The target is protein SprT from Bacteroidota.

Target sequence: MYKLIETLRNHLPKNAIDLVYDQIVKNNIQLTITPTRKSKAGDYRPAVSGKPARISINGSLNPYGFLLVFLHELAHHITWTKYKRSVAPHGKEWKKELKKLHAELASDEIFPDDILNYLKDENRRIYASTHADIKMARTLKKYDKDLNGISIESIPENTIFKTAEGRRFKKLKKRRKNYFCLSLDNQRLYVFSPLLEVYPLN

Starting minibinder: MEQEVQNQLNALYAEFLAKLKGAKSPEELAQYQQEYVAAYVVIGDDLWAKLNEVPGMTEEERKAVLDKFTNIFMEQFADASKKALQ

This is the structural model for those sequences.
């Protein structure tokens, strides 16, 4: 529970965190972040005896890509709940649920205008794979630069940043070649190389 | 030289612990943490300068001495933080 909120904060647009959290809790979903080198952006597996419904999402996605993949997989869960095996996984029923979710989250508080306009187009084609929607993929790629890390040496002292694993720190004084950093999770000091890849949170 | 540095670290630890126990806001806490780290950096820079004056000492030997005290400082930082929050 506490760990889930931290995970969502690290991967979602700020104003989508509560909405996604509520869906995860309401549906008893186990969320897993997968490594960058996985071939799939996301995966859904229905609940079975002894296991909850499970969604996995590639951790390297920018926040908007992450949210859209989550909605893709959530639509599978909703469709499975209603129809089980009686319908195709990416058929009309799944497309209807996905469009419904897109409409619920189509807000300028969550998405930039170019993504928002795409989500509001009721006539848009819904693809079974996020890679197949080339127009959306190009639009999303513009936001990948928000995920590109920079070296810790290039950010100002007192900057709050996260590592690739999502751990949060404040940059403090340099000692010789390395930087003192305060962990915001456990209040311990760490010493990091000037080349550590970091993601400022400003 | 090393005993003097240890005495300095112990004095800083005592000052930091007292300030943390008196902190009235998250902003004061953050300020005291920054001041404590800055004070250690001064001690470490002075130690490094003195080590550079030791004839025949290698850079690796100087680094080992400085790293030893940096580890002591980091543990004292963690200990003070724990005691102040109990």
């Amino acid at each position: 529970m506490y760990k889930l909120i931290e995970t969502l904060r690290n991967h979602l647009p700020k104003n989508a965190i509560d909405l996604v959290y509520d869906q995860i809790v309401k549906n008893n979903i186990q969320l897993t972040i997968t490594p960058t080198r996985k071939s799939k952006a996301g995966d859904y597996r229905p609940a079975v005896s002894g296991k909850p419904a499970r969604i996995s999402i590639n951790g390297s996605l920018n926040p908007y890509g992450f949210l859209l993949v989550f909605l893709h997989e959530l639509a599978h869960h909703i469709t499975w709940t209603k129809y089980k095996r009686s319908v195709a996984p990416h058929g009309k029923e799944w497309k209807k649920e996905l469009k419904k979710l897109h409409a619920e989250l189509a807000s300028d508080e969550i998405f930039p205008d170019d993504i928002l306009n795409y989500l509001k187009d009721e006539n848009r084609r819904i693809y079974a794979s996020t890679h197949a929607d080339i127009k959306m993929a190009r639009t999303l790629k513009k936001y990948d630069k928000d995920l590109n890390g920079i070296s810790i040496e290039s950010i100002p002292e007192n900057t709050i940043f996260k590592t690739a694993e999502g751990r949060r720190f404040k940059k403090l004084k340099k000692r010789r070649k390395n930087y003192f950093c305060l962990s915001l999770d456990n209040q311990r000091l760490y010493v990091f190389s000037p080349l550590l890849e970091v993601y400022p949170l400003n | 030289m090393e005993q003097e540095v240890q005495n300095q670290l112990n004095a800083l630890y005592a000052e930091f612990l007292a300030k943390l126990k008196g902190a009235k806001s998250p902003e004061e806490l953050a300020q005291y943490q920054q001041e404590y780290v800055a004070a250690y950096v001064v001690i470490g820079d002075d130690l490094w300068a003195k080590l550079n004056e030791v004839p025949g000492m290698t850079e690796e030997e100087r680094k080992a001495v400085l790293d030893k005290f940096t580890n002591i400082f980091m543990e004292q930082f963690a200990d003070a933080s724990k005691k102040a929050l109990q």

All structures and outcomes here are computed rather than measured, with each effect inferred by comparing how a model rates the predicted interfaces.

## Position 40

What happens when the binder's second helix has tyrosine 40 changed to phenylalanine?

The variant ranks about level with the starting design, which remains the current lead. Tyr40 rests against the target's Phe180, and Phe40 does the same. The substitution removes only a hydroxyl group, so the aromatic ring appears sufficient for this contact.

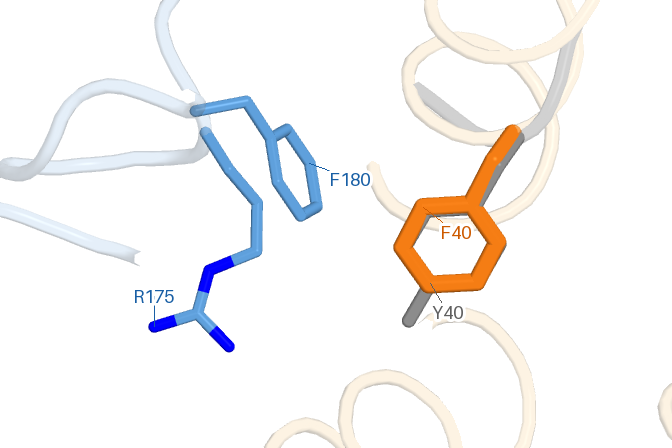
Tyrosine 40 to phenylalanine near the target's Arg175 and Phe180, with the old side chain in gray, the new one in orange and target residues in blue. Each close-up shows one of several predicted models, with close polar atoms joined by dashes; a bond that most other predictions lack is treated as absent in the text.

## Positions 37 and 67

How does the binder fare with valine 37 to tryptophan and aspartate 67 to tyrosine together?

It underperforms badly in silico, and the pair is dropped. In the current lead, Val37 nestles among the target's Leu172, Phe180 and Leu189, while Asp67, on the third helix, forms a salt bridge with the target's Arg175. The variant cannot be placed reliably on the target. Tryptophan may be too bulky for the space valine fills, and tyrosine lacks the charge for a salt bridge, but their effects cannot be separated here.

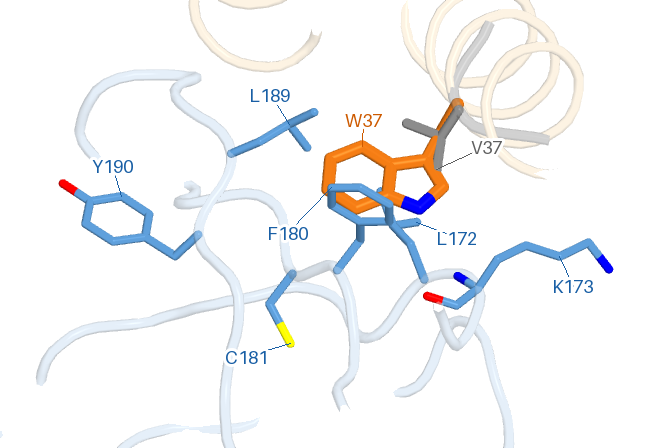
Valine 37 to tryptophan, with the variant laid onto the earlier pose, near the target's Leu172, Phe180 and Leu189.

## Position 52

Does changing asparagine 52 to serine, in the binder's second helix, make a difference?

Predicted affinity is essentially unchanged, and the current lead stays. Neither side chain keeps up a contact with the target, so exchanging one small polar residue for another probably leaves the interface undisturbed.

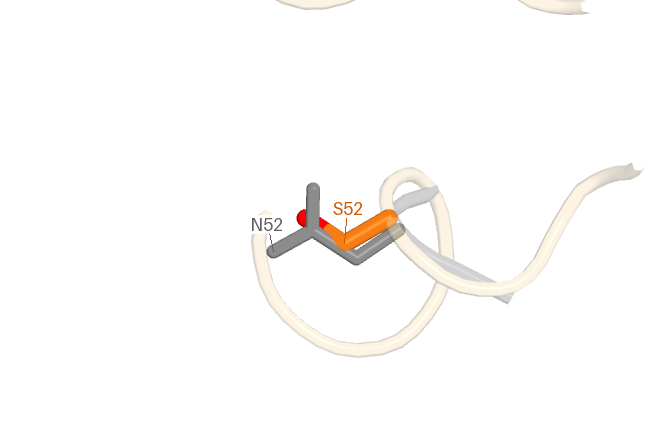
Asparagine 52 to serine, with the old binder laid onto the new pose and no target residue close enough to draw.

## Position 81

What does serine 81 to asparagine do near the end of the binder's third helix?

It ranks neither better nor worse to any real degree and is not kept. Ser81 only grazes the target's Gln187, and Asn81 comes no closer to engaging it. Amide side chains can hydrogen bond with each other, but no such bond appears here.

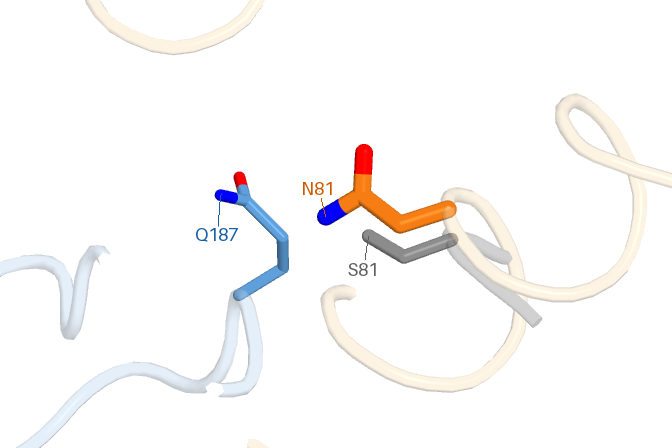
Serine 81 to asparagine beside the target's Gln187.

## Position 67

What follows from reversing a charge on the binder, aspartate 67 to lysine?

The variant performs about as well as the current lead in silico and does not replace it. The salt bridge to the target's Arg175 disappears, Lys67 finds no lasting partner, and the binder's Leu66 also loses touch with Arg175. That these losses cost so little suggests the salt bridge is dispensable, perhaps because water competes well for exposed charges. It also casts some suspicion on Trp37 in the earlier pair, although tyrosine at 67 has not been tested alone.

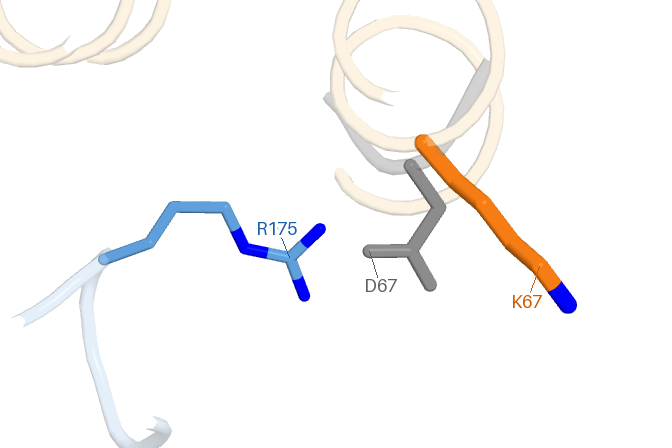
Aspartate 67 to lysine beside the target's Arg175.

## Position 60

How does glutamate 60 to lysine, early in the binder's third helix, affect the ranking?

The ranking hardly moves, so Glu60 stays. Neither glutamate nor lysine holds a contact with the target from here. Both suit a solvent-exposed helix surface, and the sign of the charge seems to matter little at this spot.

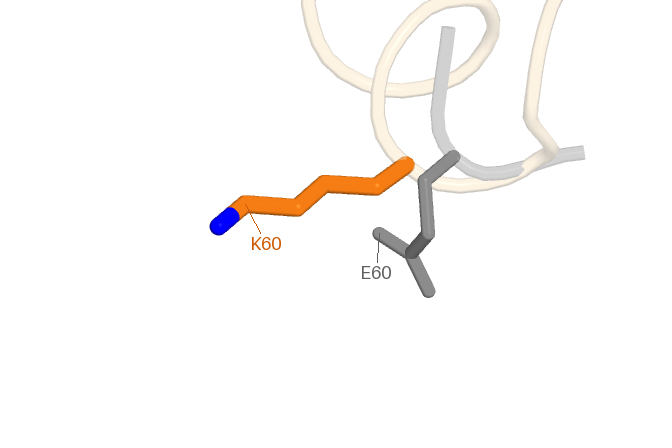
Glutamate 60 to lysine, with no target residue near enough to be shown.

## Positions 48 and 77

What is the effect of pairing tryptophan 48 to glutamate with phenylalanine 77 to methionine in the binder?

Predicted affinity decreases sharply, and neither substitution is carried forward. Trp48, in the second helix, lies against the target's Arg176. Glu48 keeps that contact and adds salt bridges to the target's Arg175 and Arg176. On the third helix, Phe77 covers the target's Leu182 and Leu189, whereas Met77 reaches only Leu189. The binder's Leu66 also slips away from Arg175.

The new salt bridges evidently do not make up for what is lost. Giving up broad aromatic surfaces is a plausible cause, though either substitution could be responsible.

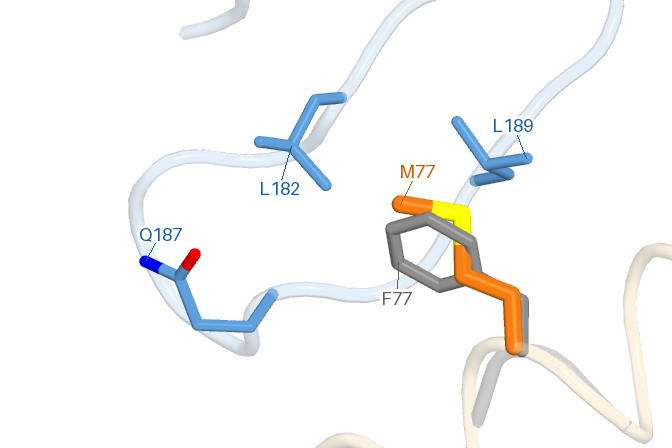
Phenylalanine 77 to methionine near the target's Leu182, Gln187 and Leu189.

## An acid at position 77

What if the binder's only substitution is phenylalanine 77 to glutamate?

This is predicted to diminish binding greatly, and Phe77 is retained. The ring's contacts with the target's Leu182 and Leu189 give way to a complex too uncertain to interpret. Leucines offer a carboxylate neither a countercharge nor a side-chain hydrogen bond, so glutamate is probably a poor match for this greasy patch.

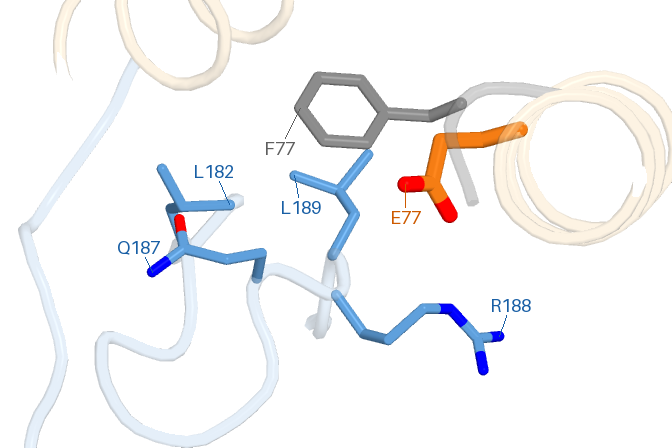
Phenylalanine 77 to glutamate near the target's Leu182, Gln187, Arg188 and Leu189.

## A phenol at position 77

How does the binder respond to phenylalanine 77 to tyrosine?

The variant ranks worse, though by less than the glutamate version, and is set aside. Tyr77 still lies against the target's Leu182 and Leu189, while the binder's Leu66 loses its contact with the target's Arg175. That loss was tolerated with Lys67, so the contacts do not readily explain the decline. The hydroxyl may be awkward to accommodate beside the leucines, even though the ring itself fits.

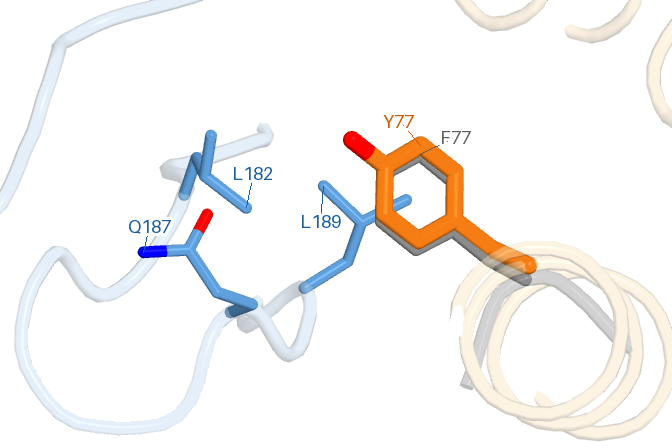
Phenylalanine 77 to tyrosine beside the target's Leu182, Gln187 and Leu189.

## Position 62

What comes of arginine 62 to lysine in the binder's third helix?

There is no appreciable change in predicted affinity, and the current lead stands. The positive charge is preserved and neither residue steadily engages the target, so the interface probably has little to respond to.

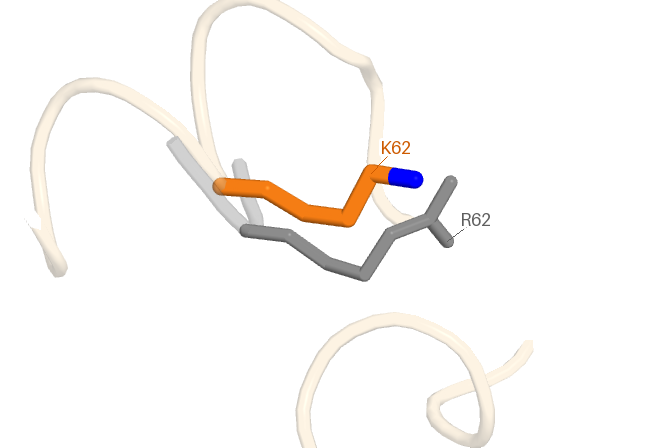
Arginine 62 to lysine, with no target residue within drawing range.

## An aliphatic residue at position 77

Where does phenylalanine 77 to leucine place the binder in the ranking?

It ranks far worse and is discarded. Where Phe77 spans the target's Leu182 and Leu189, the leucine variant yields no trustworthy arrangement of the complex. Hydrophobic character alone is apparently not enough. Taken together, the substitutions here suggest a need for a large, flat, nonpolar ring: tyrosine comes closest, while leucine, glutamate and methionine (tested only in a pair) all lack it.

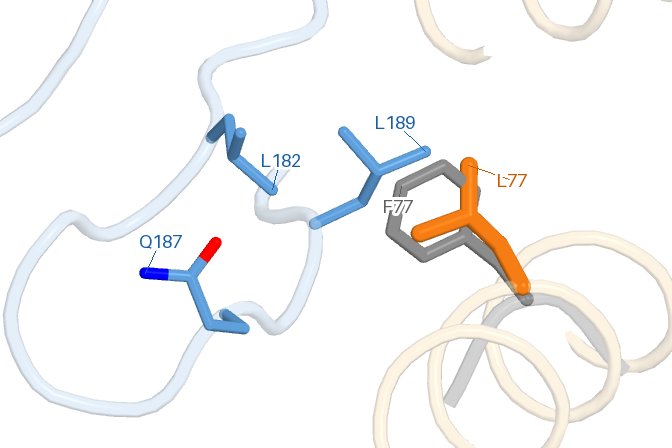
Phenylalanine 77 to leucine near the target's Leu182, Gln187 and Leu189.

## Positions 37 and 73

What happens to the binder with valine 37 to serine plus phenylalanine 73 to valine?

A steep decrease in predicted affinity follows, so both original residues stay. Val37 and Phe73 converge from different helices on the target's Phe180 and Leu189, with Val37 also reaching Leu172. After the substitutions, the model cannot settle on how the proteins meet. Both remove nonpolar bulk and serine adds polarity, which probably hollows out this hydrophobic cluster, but the share due to each is unknown.

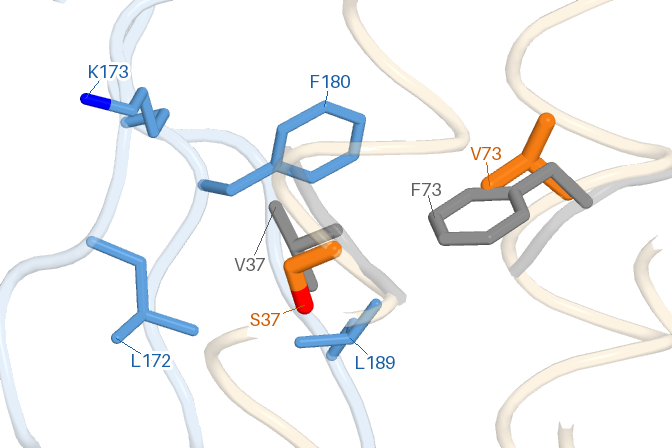
Valine 37 to serine and phenylalanine 73 to valine, with the variant laid onto the earlier pose, near the target's Leu172, Phe180 and Leu189.

## Position 41

How does valine 41 to glutamate, in the binder's second helix, turn out?

The variant underperforms by a wide margin in silico and is not adopted. Like Val41, Glu41 touches the target's Phe180, but it forms no salt bridge with the nearby target residues Lys173 and Lys174. The bridge between the binder's Asp67 and the target's Arg175 is also lost. Since that bridge seemed dispensable earlier, the likelier problem is an unpaired charge pressed against a nonpolar ring.

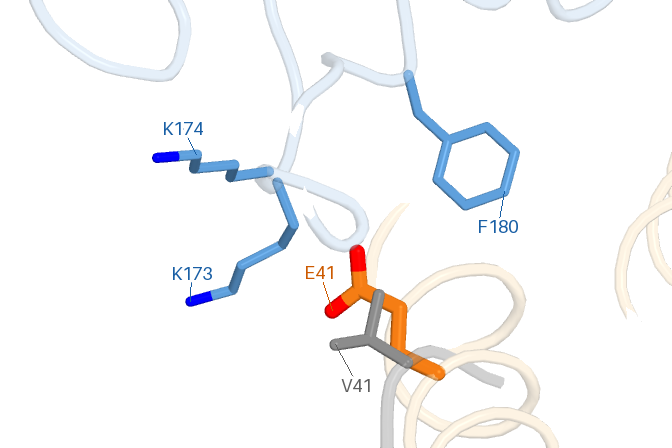
Valine 41 to glutamate near the target's Lys173, Lys174 and Phe180.

## Positions 40 and 81

What results from combining tyrosine 40 to phenylalanine with serine 81 to threonine in the binder?

The pair is predicted to boost binding, and this variant becomes the current lead. Phe40 preserves the contact with the target's Phe180. Thr81 sits snugly against the target's Gln187, which serine only skimmed, perhaps thanks to its extra methyl group. Because Phe40 alone made little difference, threonine is the likelier contributor, although it may depend on Phe40 being present.

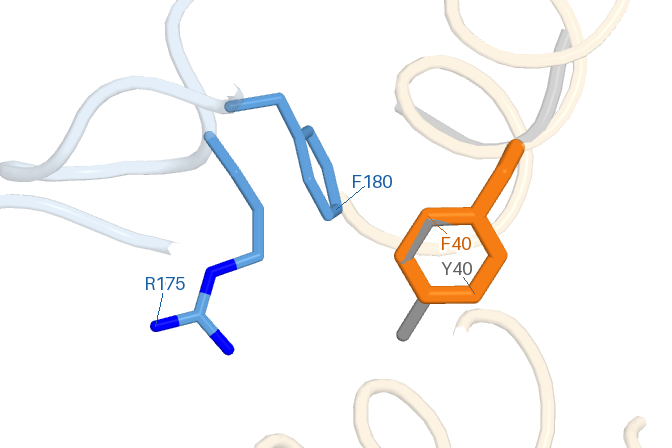
Tyrosine 40 to phenylalanine, with the old binder laid onto the new pose, near the target's Arg175 and Phe180.

## Position 30

With Phe40 and Thr81 in the binder, what does alanine 30 to tryptophan do?

It ranks worse than the current lead, so Ala30 remains. From the second helix, alanine makes only glancing contact with the target's Lys170, while tryptophan leans fully against it. The added contact does not account for the decline. Possibly the large ring crowds this edge of the interface or leaves much of its surface exposed to water.

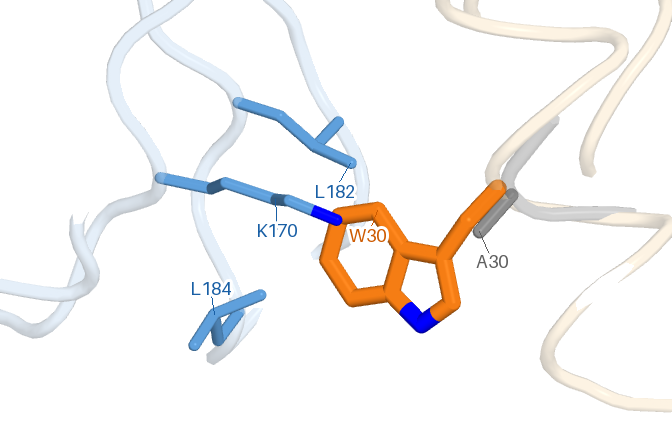
Alanine 30 to tryptophan near the target's Lys170, Leu182 and Leu184.

## Positions 37 and 60

How does the binder do with valine 37 to isoleucine alongside glutamate 60 to valine?

Predicted affinity decreases, and the current lead is kept. Ile37 still meets the target's Phe180 and Leu189 but loses Leu172, and the binder's Thr81 comes away from the target's Gln187. Position 60 stays clear of the target in both designs. The slightly larger isoleucine may shift how the helices seat, which would fit a site sized for valine. However, valine is a poorer helix former than glutamate, so Val60 could also contribute.

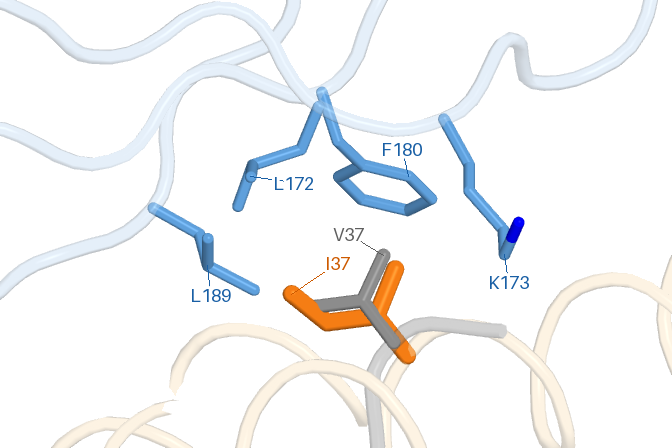
Valine 37 to isoleucine among the target's Leu172, Lys173, Phe180 and Leu189.

## Position 63

What is the outcome of lysine 63 to aspartate in the binder's third helix?

The variant outperforms the current lead in silico and takes its place. Neither Lys63 nor Asp63 holds a steady contact with the target, and the binder's Thr81 even loses its close fit with the target's Gln187, so direct contacts leave the gain unexplained. Longer-range electrostatics may be responsible: the target's nearby Arg175, Arg176 and Lys177 form a positive stretch that should favor an acid over a lysine.

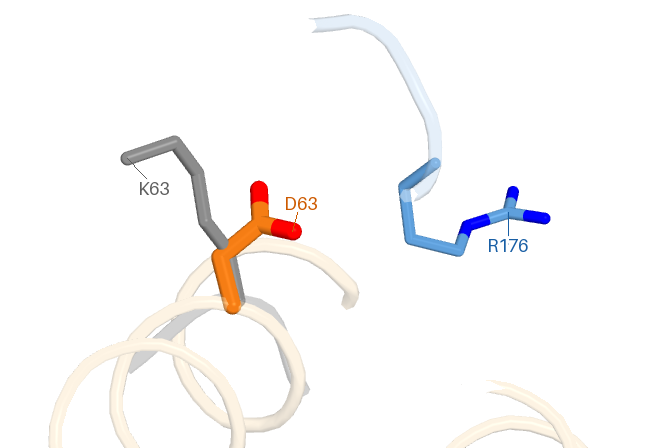
Lysine 63 to aspartate near the target's Arg176.

## The resulting design

The best design overall carries tyrosine 40 to phenylalanine, lysine 63 to aspartate and serine 81 to threonine. It ranks far better than the starting design, and its interface is predicted with confidence.

Final sequence: MEQEVQNQLNALYAEFLAKLKGAKSPEELAQYQQEYVAAFVVIGDDLWAKLNEVPGMTEEERDAVLDKFTNIFMEQFADATKKALQ

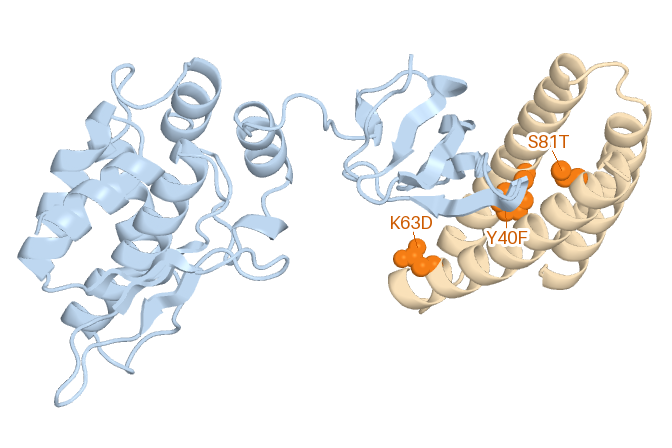
The whole final complex, with the target in pale blue, the binder in pale orange and the side chains that differ from the start as orange spheres.

## What this target wants

The predictions favor a closely fitted nonpolar surface over the target's strand residues Leu172, Phe180, Leu182, Leu189 and Val191. The binder supplies it through Val37, Phe40 and Val41 on the second helix and Phe73, Met74 and Phe77 on the third. Position 77 does best with phenylalanine, 41 prefers valine to an acid, and 40 accepts either phenylalanine or tyrosine. Val37, Phe73 and Trp48, which lies against the target's Arg176, are best retained, though they were changed only in paired substitutions.

Around this core, the modelled binder forms hydrogen bonds from Gln34 to the target's Asn158 and from Thr70 to its Arg175. The binder's Glu59, Asp67 and Glu75 pair with the target's Lys177, Arg175 and Arg188, respectively. Aspartate is favored over lysine at 63, yet the bridge from 67 appears optional. Threonine at 81 is favored in company with Phe40, though its contact does not persist, and positions 52, 60 and 62 tolerate the polar exchanges tried.

The predictions argue against putting charge into the hydrophobic patch, shrinking or enlarging its closely fitted side chains, adding a bulky ring at position 30, or giving up aromatic contacts in exchange for salt bridges.